The target was L-threonylcarbamoyladenylate synthase from unclassified Bdellovibrionales.

Target sequence, possibly a single domain: MSYENIYIYPTDTVWGIGASIYLKEAQVQIAQIKKTSADKPLSIIFYDLDEVMTSFDLPEFMDKVWLQKFFSLETTLAVDINRAKIQIPPWINHGGPMVAFRCVSNNALKLIMAKVKAPITTTSLNHTASPPLIIKKEAFAFYLKYCKSAQFVEDDQQTLSGHSSTFVKFNDLEKFSIIRKGAISERVERYLGL

Starting nanobody, numbered sequentially along the chain: QVQLVETGGGLVQPGGSLRLSCAASGFDIEDRIIGWARQVPGKGLEWVSYIDFLGYLYYQDSVKGRFTISRDNAKSTVYLQMNSLKPEDTAVYYCATSEPDPDDDPEIDSWGQGTQVTVSS

The two are predicted to dock like this:
């Protein structure tokens, strides 16, 4: 069984693993690599902020400038799935009413997006319940041990904070709540008026 | 100060129904994982069903199609409608919660006093 459609890449937080949102089998393989349930909702990662804006129907205040600052704060945003302007495959949200995404503009994701030409799923590179991997040498060791046929994409210019993203929910009443606090969650709270 | 108070347990015949209620306080139930766990003899506490922070509904395979989880956010209350009950469903049912973890499987970190459900002819 080959993992050739699976990508391992650094982000602004931790090392990530993902594949095209349109490849169901790849998502099952990622769950197997992580030793976690395949039925769990998955987050999406974008390279290009313009693609975020064309993929989701966001309120006027969430313009490109606002979103650029928001995602620079190591964030994941969850919105009602009815805001999606692209079709979200059923293996992404498993019938749930919300979808989560982030945008990270680095060279690794640029190369991945040029090849995949679709949004990709994203989650931490780890086995479930183990700390996510931050150091490239350890991420590469994990890759060699558990998923060698996957695509390991490096980016030595990307600094990783070592903490998971601040996970923010924007609900159907247009209210923000913090689901998971990241390293700079206090800055996120101030930005959102929380 | 997370508080979880269960009601609705009791004795019921096979094929019968019960509805469990959990009054939750000390947190916003929309922003955590919350649901129902049961104690299985020889095993620890395991999730029966939960609603996650994105509204995803989880059901243990043994209860799919028979149990329905729901919540009323205004009342901070979570419900479990249990239909087509079997003797194997006999257990103490706990309202339970977990810290949100978008990347990993949820582990139960708080639970109430429990309510007994007995399915017997």
């Amino acid at each position: 069984m080959s993992y050739e459609n699976i990508y391992i890449y650094p982000t602004d937080t931790v090392w990530g693993i993902g594949a095209s949102i349109y490849l169901k089998e790849a998502q099952v393989q990622i769950a197997q690599i992580k030793k976690t349930s395949a039925d769990k909702p998955l987050s999406i990662i974008f390279y290009d902020l313009d693609e975020v804006m064309t993929s989701f129907d966001l309120p006027e205040f969430m313009d490109k400038v606002w979103l650029q600052k928001f995602f620079s704060l190591e964030t994941t945003l969850a919105v009602d799935i009815n805001r999606a302007k692209i079709q979200i495959p059923p293996w992404i949200n498993h019938g749930g009413p919300m979808v989560a995404f982030r945008c990270v503009s680095n060279n690794a994701l640029k190369l991945i997006m040029a090849k995949v030409k679709a949004p990709i799923t994203t989650t931490s590179l780890n086995h479930t319940a183990s700390p996510p991997l931050i150091i490239k040498k350890e991420a590469f060791a994990f890759y060699l041990k558990y998923c060698k046929s996957a695509q390991f994409v490096e980016d030595d210019q990307q600094t990783l904070s070592g903490h998971s993203s601040t996970f923010v929910k924007f609900n159907d009443l247009e209210k923000f709540s913090i689901i998971r606090k990241g390293a700079i969650s206090e800055r996120v709270e101030r930005y959102l008026g929380l | 100060q997370v508080q979880l108070v269960e009601t609705g347990g009791g004795l019921v015949q096979p094929g019968g129904s019960l509805r469990l209620s959990c009054a939750a306080s000390g947190f916003d139930i929309e922003d955590r994982i919350i649901g129902w766990a049961r104690q299985v003899p020889g095993k620890g506490l395991e999730w029966v069903s939960y609603i996650d922070f994105l509204g995803y509904l989880y059901y243990q395979d043994s209860v799919k199609g028979r149990f329905t989880i729901s919540r009323d956010n205004a009342k901070s209350t979570v419900y479990l409608q249990m239909n087509s009950l079997k003797p194997e469903d006999t257990a103490v049912y706990y309202c339970a919660t977990s810290e949100p973890d978008p990347d990993d499987d949820p582990e139960i970190d708080s639970w109430g006093q429990g309510t007994q459900v007995t399915v017997s002819s």

All structures and changes in binding described here were predicted, and none was measured.

## Step 1: D101G+D104P

Predicted affinity fell sharply with D101G+D104P in CDR3. D101 had only grazed target K40 and R180, while D104 had lain against target T128 and hydrogen-bonded through its backbone to target K40. The variant could not be placed reliably, so its contacts were unknown. Glycine loosens a backbone and proline constrains it, so either may have reshaped the loop.

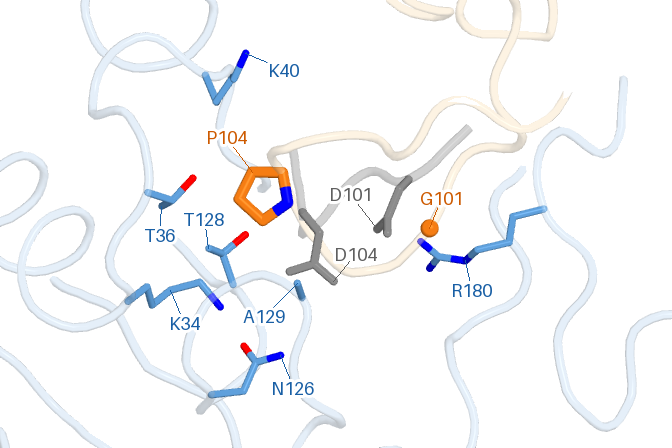
D101G and D104P near target K40, T128 and R180, with old side chains in gray, new ones in orange and target residues in blue. Here and below, any dashes link polar atoms that lie close in one sampled model; some don't hold up in repeat predictions, and the text doesn't count them.

## Step 2: G55D+E107K

G55D+E107K was predicted to strengthen binding and became the running best. In CDR2, D55 rested against target P97, which glycine had only brushed, and neighboring L54 gained contact with target A78 and K169. In CDR3, E107 had skimmed target A129, whereas lysine made no lasting contact. A better-seated CDR2 was a plausible cause, but the replacements were not separated.

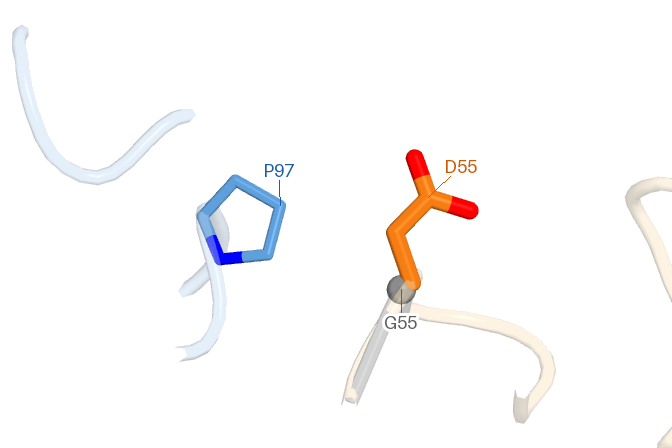
G55D beside target P97.

## Step 3: D31I+D52A

With D31I+D52A, predicted affinity decreased steeply. In CDR1, isoleucine kept the contact with target I179 but lost the aspartate's salt bridge to target K169 and hydrogen bond to target S177. In CDR2, A52 gave up a marginal contact with target P41. Binder E30 and F53 also lost their backbone hydrogen bonds to target K169, and L54 its contact there. A new salt bridge from binder D55 to that lysine apparently could not compensate.

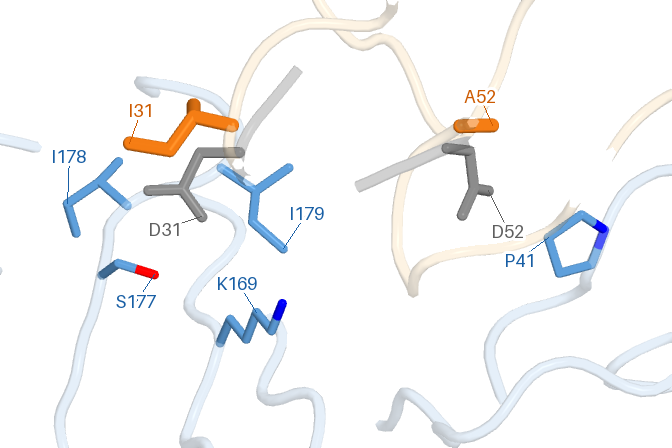
D31I and D52A with target P41, K169, S177 and I179.

## Step 4: D31N+I33V

Predicted affinity rose with D31N+I33V, and both CDR1 replacements were carried forward. N31 hydrogen-bonded to target K169 and still touched target I179, though the salt bridge and the bond to target S177 were gone. Neither residue at binder position 33 made a steady contact. CDR3 shifted its bonds, with D101 trading a salt bridge to target R180 for a backbone bond to target K40. These exchanges did not clearly explain the gain.

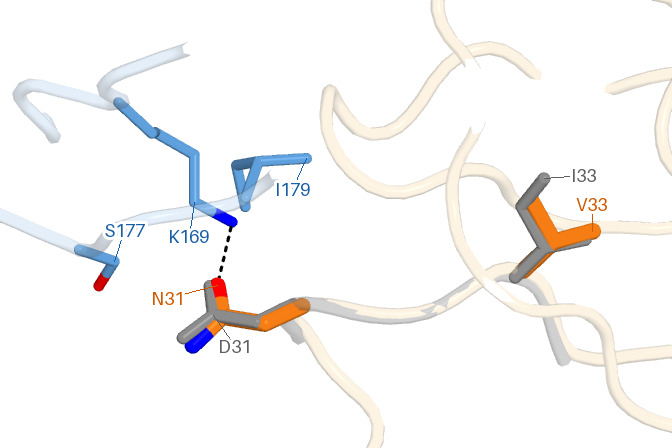
D31N and I33V with target K169, S177 and I179.

## Step 5: N31D+Y56W

N31D+Y56W left predicted affinity essentially unchanged, and the running best stood. D31 recovered its bonds to target K169 and S177. In CDR2, Y56 had hydrogen-bonded to the backbone of target D39 and leaned on target P41 and H94. Tryptophan spread further, over target D39, K40 and G96, and bonded to the H94 backbone instead. The extra contacts brought no net benefit, although opposing effects could have canceled.

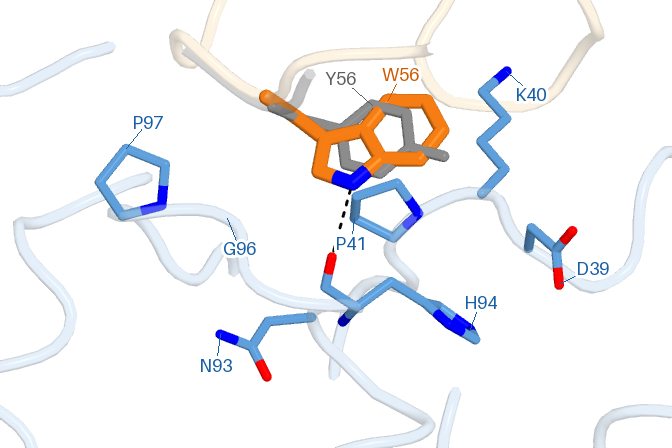
Y56W among target D39, K40, P41, H94 and G96.

## Step 6: L54G+Y56W

L54G+Y56W was far inferior to the running best by the computed score. In CDR2, L54 had nestled among target A78, M98, F167 and K169, while glycine merely grazed target G96 and P97. Binder F53 picked up some of the vacated contacts, but both it and E30 lost their backbone bonds to target K169. W56 kept the bond to target D39 but left target H94. As tryptophan had been tolerated in step 5, losing the hydrophobic leucine was the likelier cause.

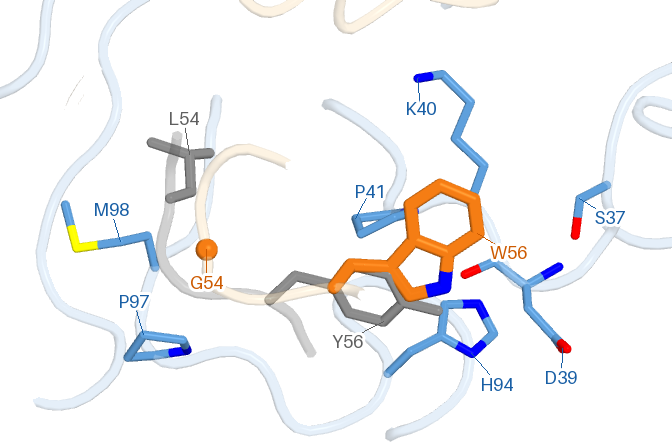
L54G and Y56W with target D39, P41, H94, P97 and M98.

## Step 7: Y56D+D103R

Y56D+D103R was predicted to weaken binding greatly. No dependable pose emerged for the variant. In CDR3, D103 had formed a salt bridge with target R180, hydrogen-bonded to target K34 and T123, and touched target S124. Arginine would put positive charge among basic residues, while aspartate at binder position 56 would remove the ring lying against target P41 and H94. Either could have been costly.

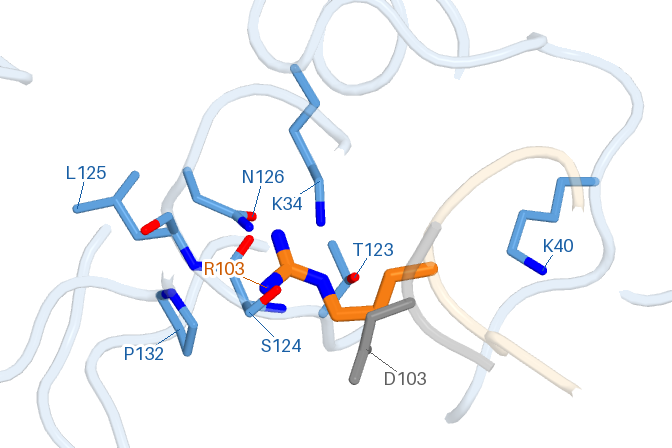
D103R near target K34, K40, T123 and S124, with the variant laid onto the earlier design's pose.

## Step 8: E30H+D105N

Predicted affinity decreased with E30H+D105N. In CDR1, histidine preserved the backbone bond to target K169. In CDR3, D105 had sat against target T36 and S37 and bonded to the S37 backbone, whereas asparagine made a backbone bond to target T128 instead. Binder D104 exchanged its bond to target A129 for one to N126. Both replacements removed negative charge near target lysines, which may have contributed.

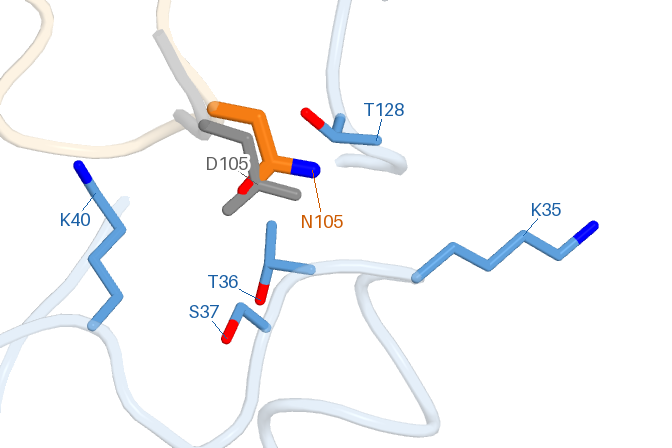
D105N with target T36, S37, K40 and T128.

## Step 9: D101K+P102I

D101K+P102I in CDR3 brought a large fall in predicted affinity. Both positions lost backbone bonds to target K40. K101 found no stable partner, although I102 still lay against target F167 and R180, as proline had. Binder D105 gained a salt bridge to target K40, but D103 lost its own to target R180. Added positive charge and the loss of proline's rigidity may each have unsettled the loop.

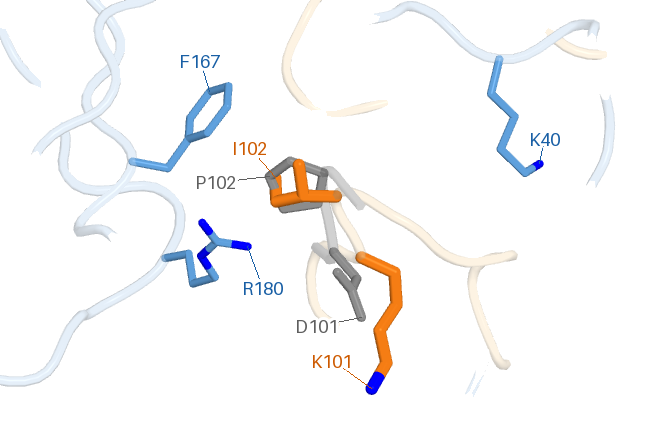
D101K and P102I with target K40, F167 and R180.

## Step 10: D55G+D105Q

By the computed score, D55G+D105Q was inferior to the running best. Returning binder position 55 to glycine left only faint contact with target P97. Q105 hovered near target T36 and S37 without the aspartate's close fit or hydrogen bond, and binder D104 lost its backbone bond to target K40. Together with step 8, this hinted that an amide could not stand in for D105, though neither was tested alone.

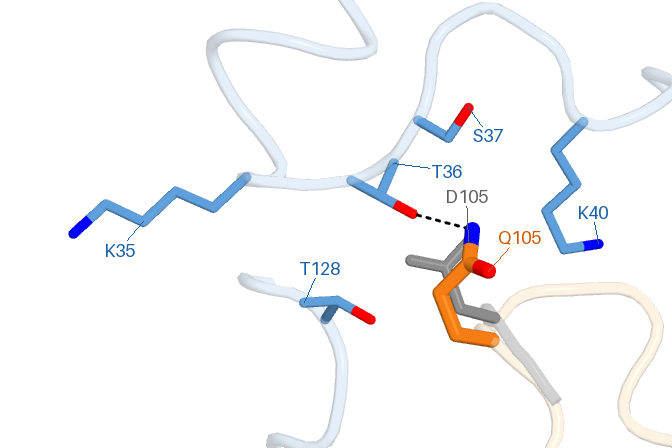
D105Q near target T36, S37, K40 and T128.

## Step 11: F53Y+P102Y

Predicted affinity fell a long way with F53Y+P102Y. In CDR2, Y53 reproduced the phenylalanine's contacts with target F167 and I179 and its backbone bond to target K169. Y102 stayed on target F167 but left R180, reaching toward target L42, S43 and A100. Binder D101 and D105 lost bonds to target K40 and S37, respectively, suggesting that the bulky ring had disturbed CDR3.

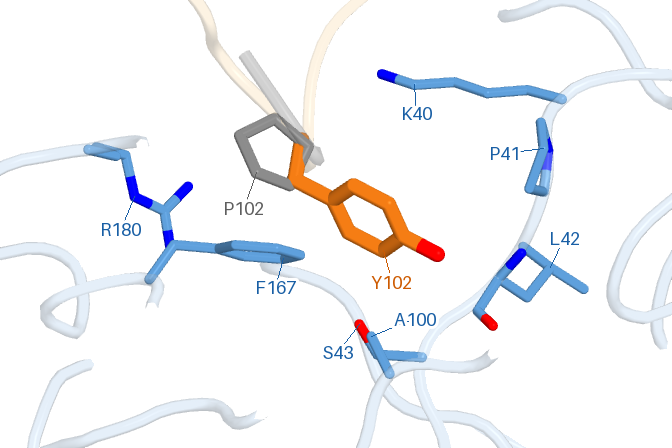
P102Y among target L42, S43, A100, F167 and R180.

## Step 12: P100R+K107F

P100R+K107F in CDR3 was predicted to weaken binding substantially. P100 had rested on target I179, whereas arginine made no persistent contact. Binder position 107 had none with either side chain. D101 switched from target K40 to a salt bridge with target R180, and other loop bonds shifted. Losing a compact hydrophobic contact was a possible cause, but an indirect effect of F107 could not be excluded.

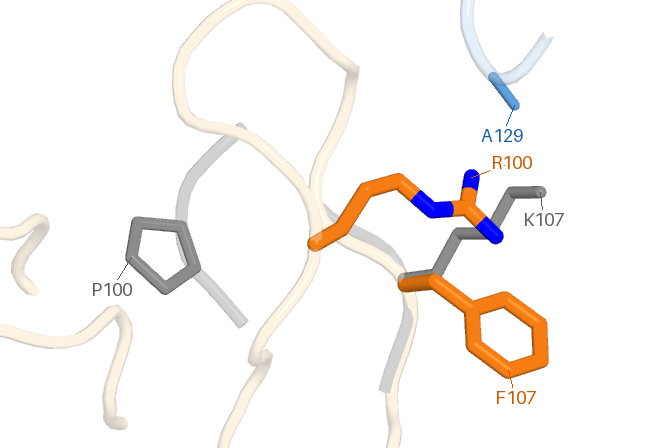
P100R and K107F with target A129, the old binder laid onto the new pose.

## Step 13: Y56D+D104T

A large decrease in predicted affinity followed Y56D+D104T. D56 only skirted target P41 and its neighbors, losing the tyrosine's ring contacts and bond to target D39. T104 retained the backbone bond to target K40 but let go of target T128 and A129, and binder D103 lost its bond to target T123. Both CDR2 and CDR3 thus appeared loosened.

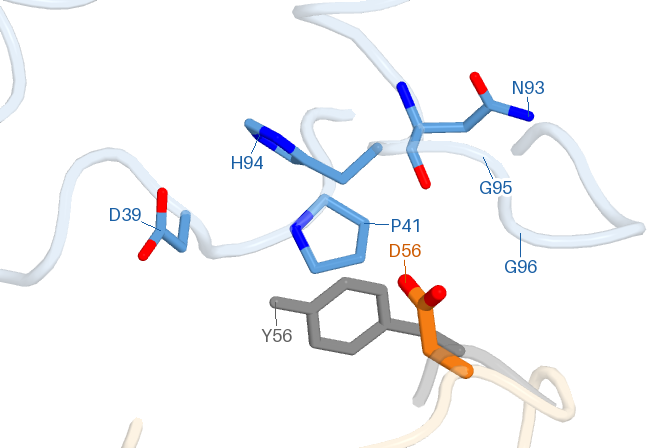
Y56D near target D39, P41, N93, H94 and G96.

## Step 14: L54M+D55I

Predicted affinity fell markedly with L54M+D55I in CDR2. Methionine kept target M98 and reached P41 but abandoned target A78, F167 and K169. I55 touched target P97, as aspartate had, while binder F53 lost its backbone bond to target K169. Read alongside step 6, this suggested that the site favored leucine's branched shape over hydrophobicity alone, although I55 may have shared the blame.

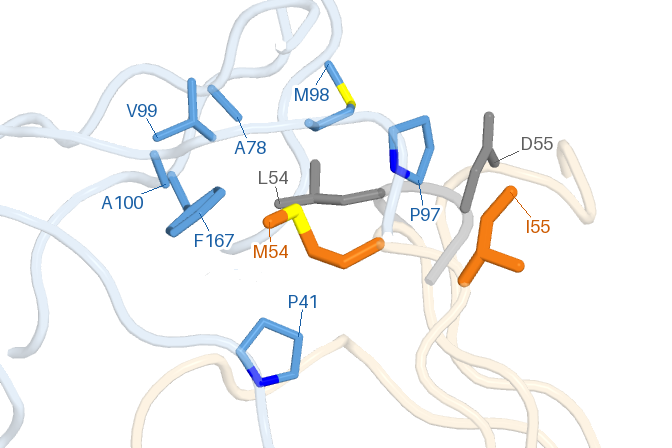
L54M and D55I with target P41, A78, P97, M98 and F167.

## Step 15: F53Y+Y58W

Predicted affinity increased with F53Y+Y58W in CDR2, making it the running best. Y53 again kept the phenylalanine's contacts. Y58 had made no steady contact, but tryptophan, whose ring NH is a donor, hydrogen-bonded to target D39. Binder D101 also regained its salt bridge to target R180. The new bonds may have explained the gain, though W58 was not tested alone. Y53's presence here also pointed to P102Y as the likelier problem in step 11.

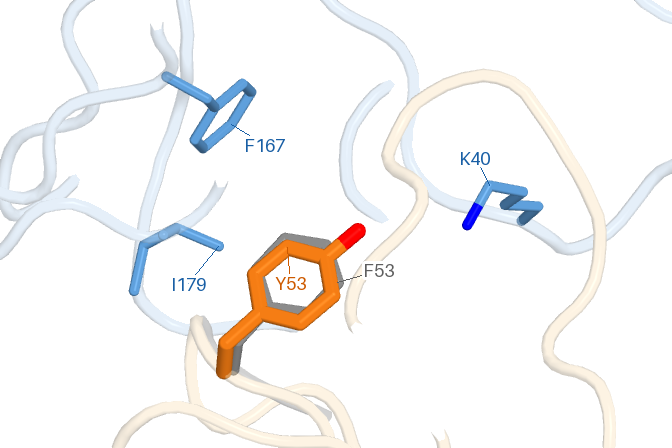
F53Y with target K40, F167 and I179.

## The best design

The best design carried D31N+I33V+F53Y+G55D+Y58W+E107K. Its predicted affinity was far higher than the start's, and its interface was modeled with confidence.

Final sequence: QVQLVETGGGLVQPGGSLRLSCAASGFDIENRVIGWARQVPGKGLEWVSYIDYLDYLWYQDSVKGRFTISRDNAKSTVYLQMNSLKPEDTAVYYCATSEPDPDDDPKIDSWGQGTQVTVSS

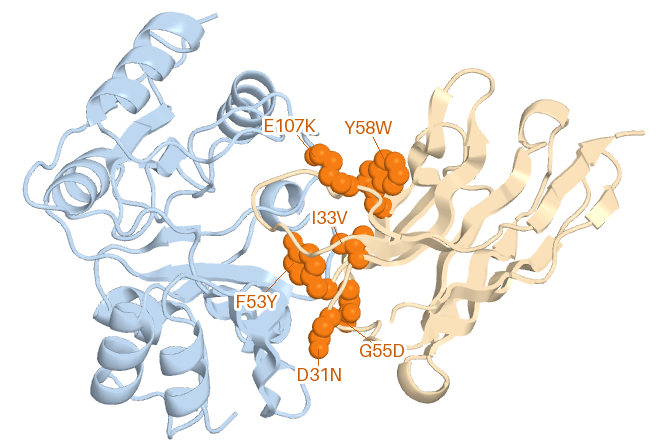
The final complex, with the target in pale blue, the binder in pale orange and side chains that differ from the start as orange spheres.

## What the predictions favored

Replacements were always paired, so preferences at single positions remained inferences. On the target strands carrying M98, F167 and I179, the predictions favored hydrophobic binder residues: an aromatic at 53, leucine at 54 and prolines at 100 and 102. Target K169 was best met by backbone bonds from binder positions 30 and 53 and by asparagine or aspartate at 31.

The target loops around D39, P41 and H94 suited an aromatic at binder position 56 and tryptophan at 58, with aspartate at 55 against target P97. The basic and polar region around target K34, S37, K40, T123, T128 and R180 favored CDR3 aspartates at 101, 103, 104 and 105.

The changes to avoid were those that accompanied predicted losses: replacing these CDR3 aspartates or prolines, especially with basic or bulky residues, exchanging binder L54, stripping the ring from position 56, or making position 31 hydrophobic.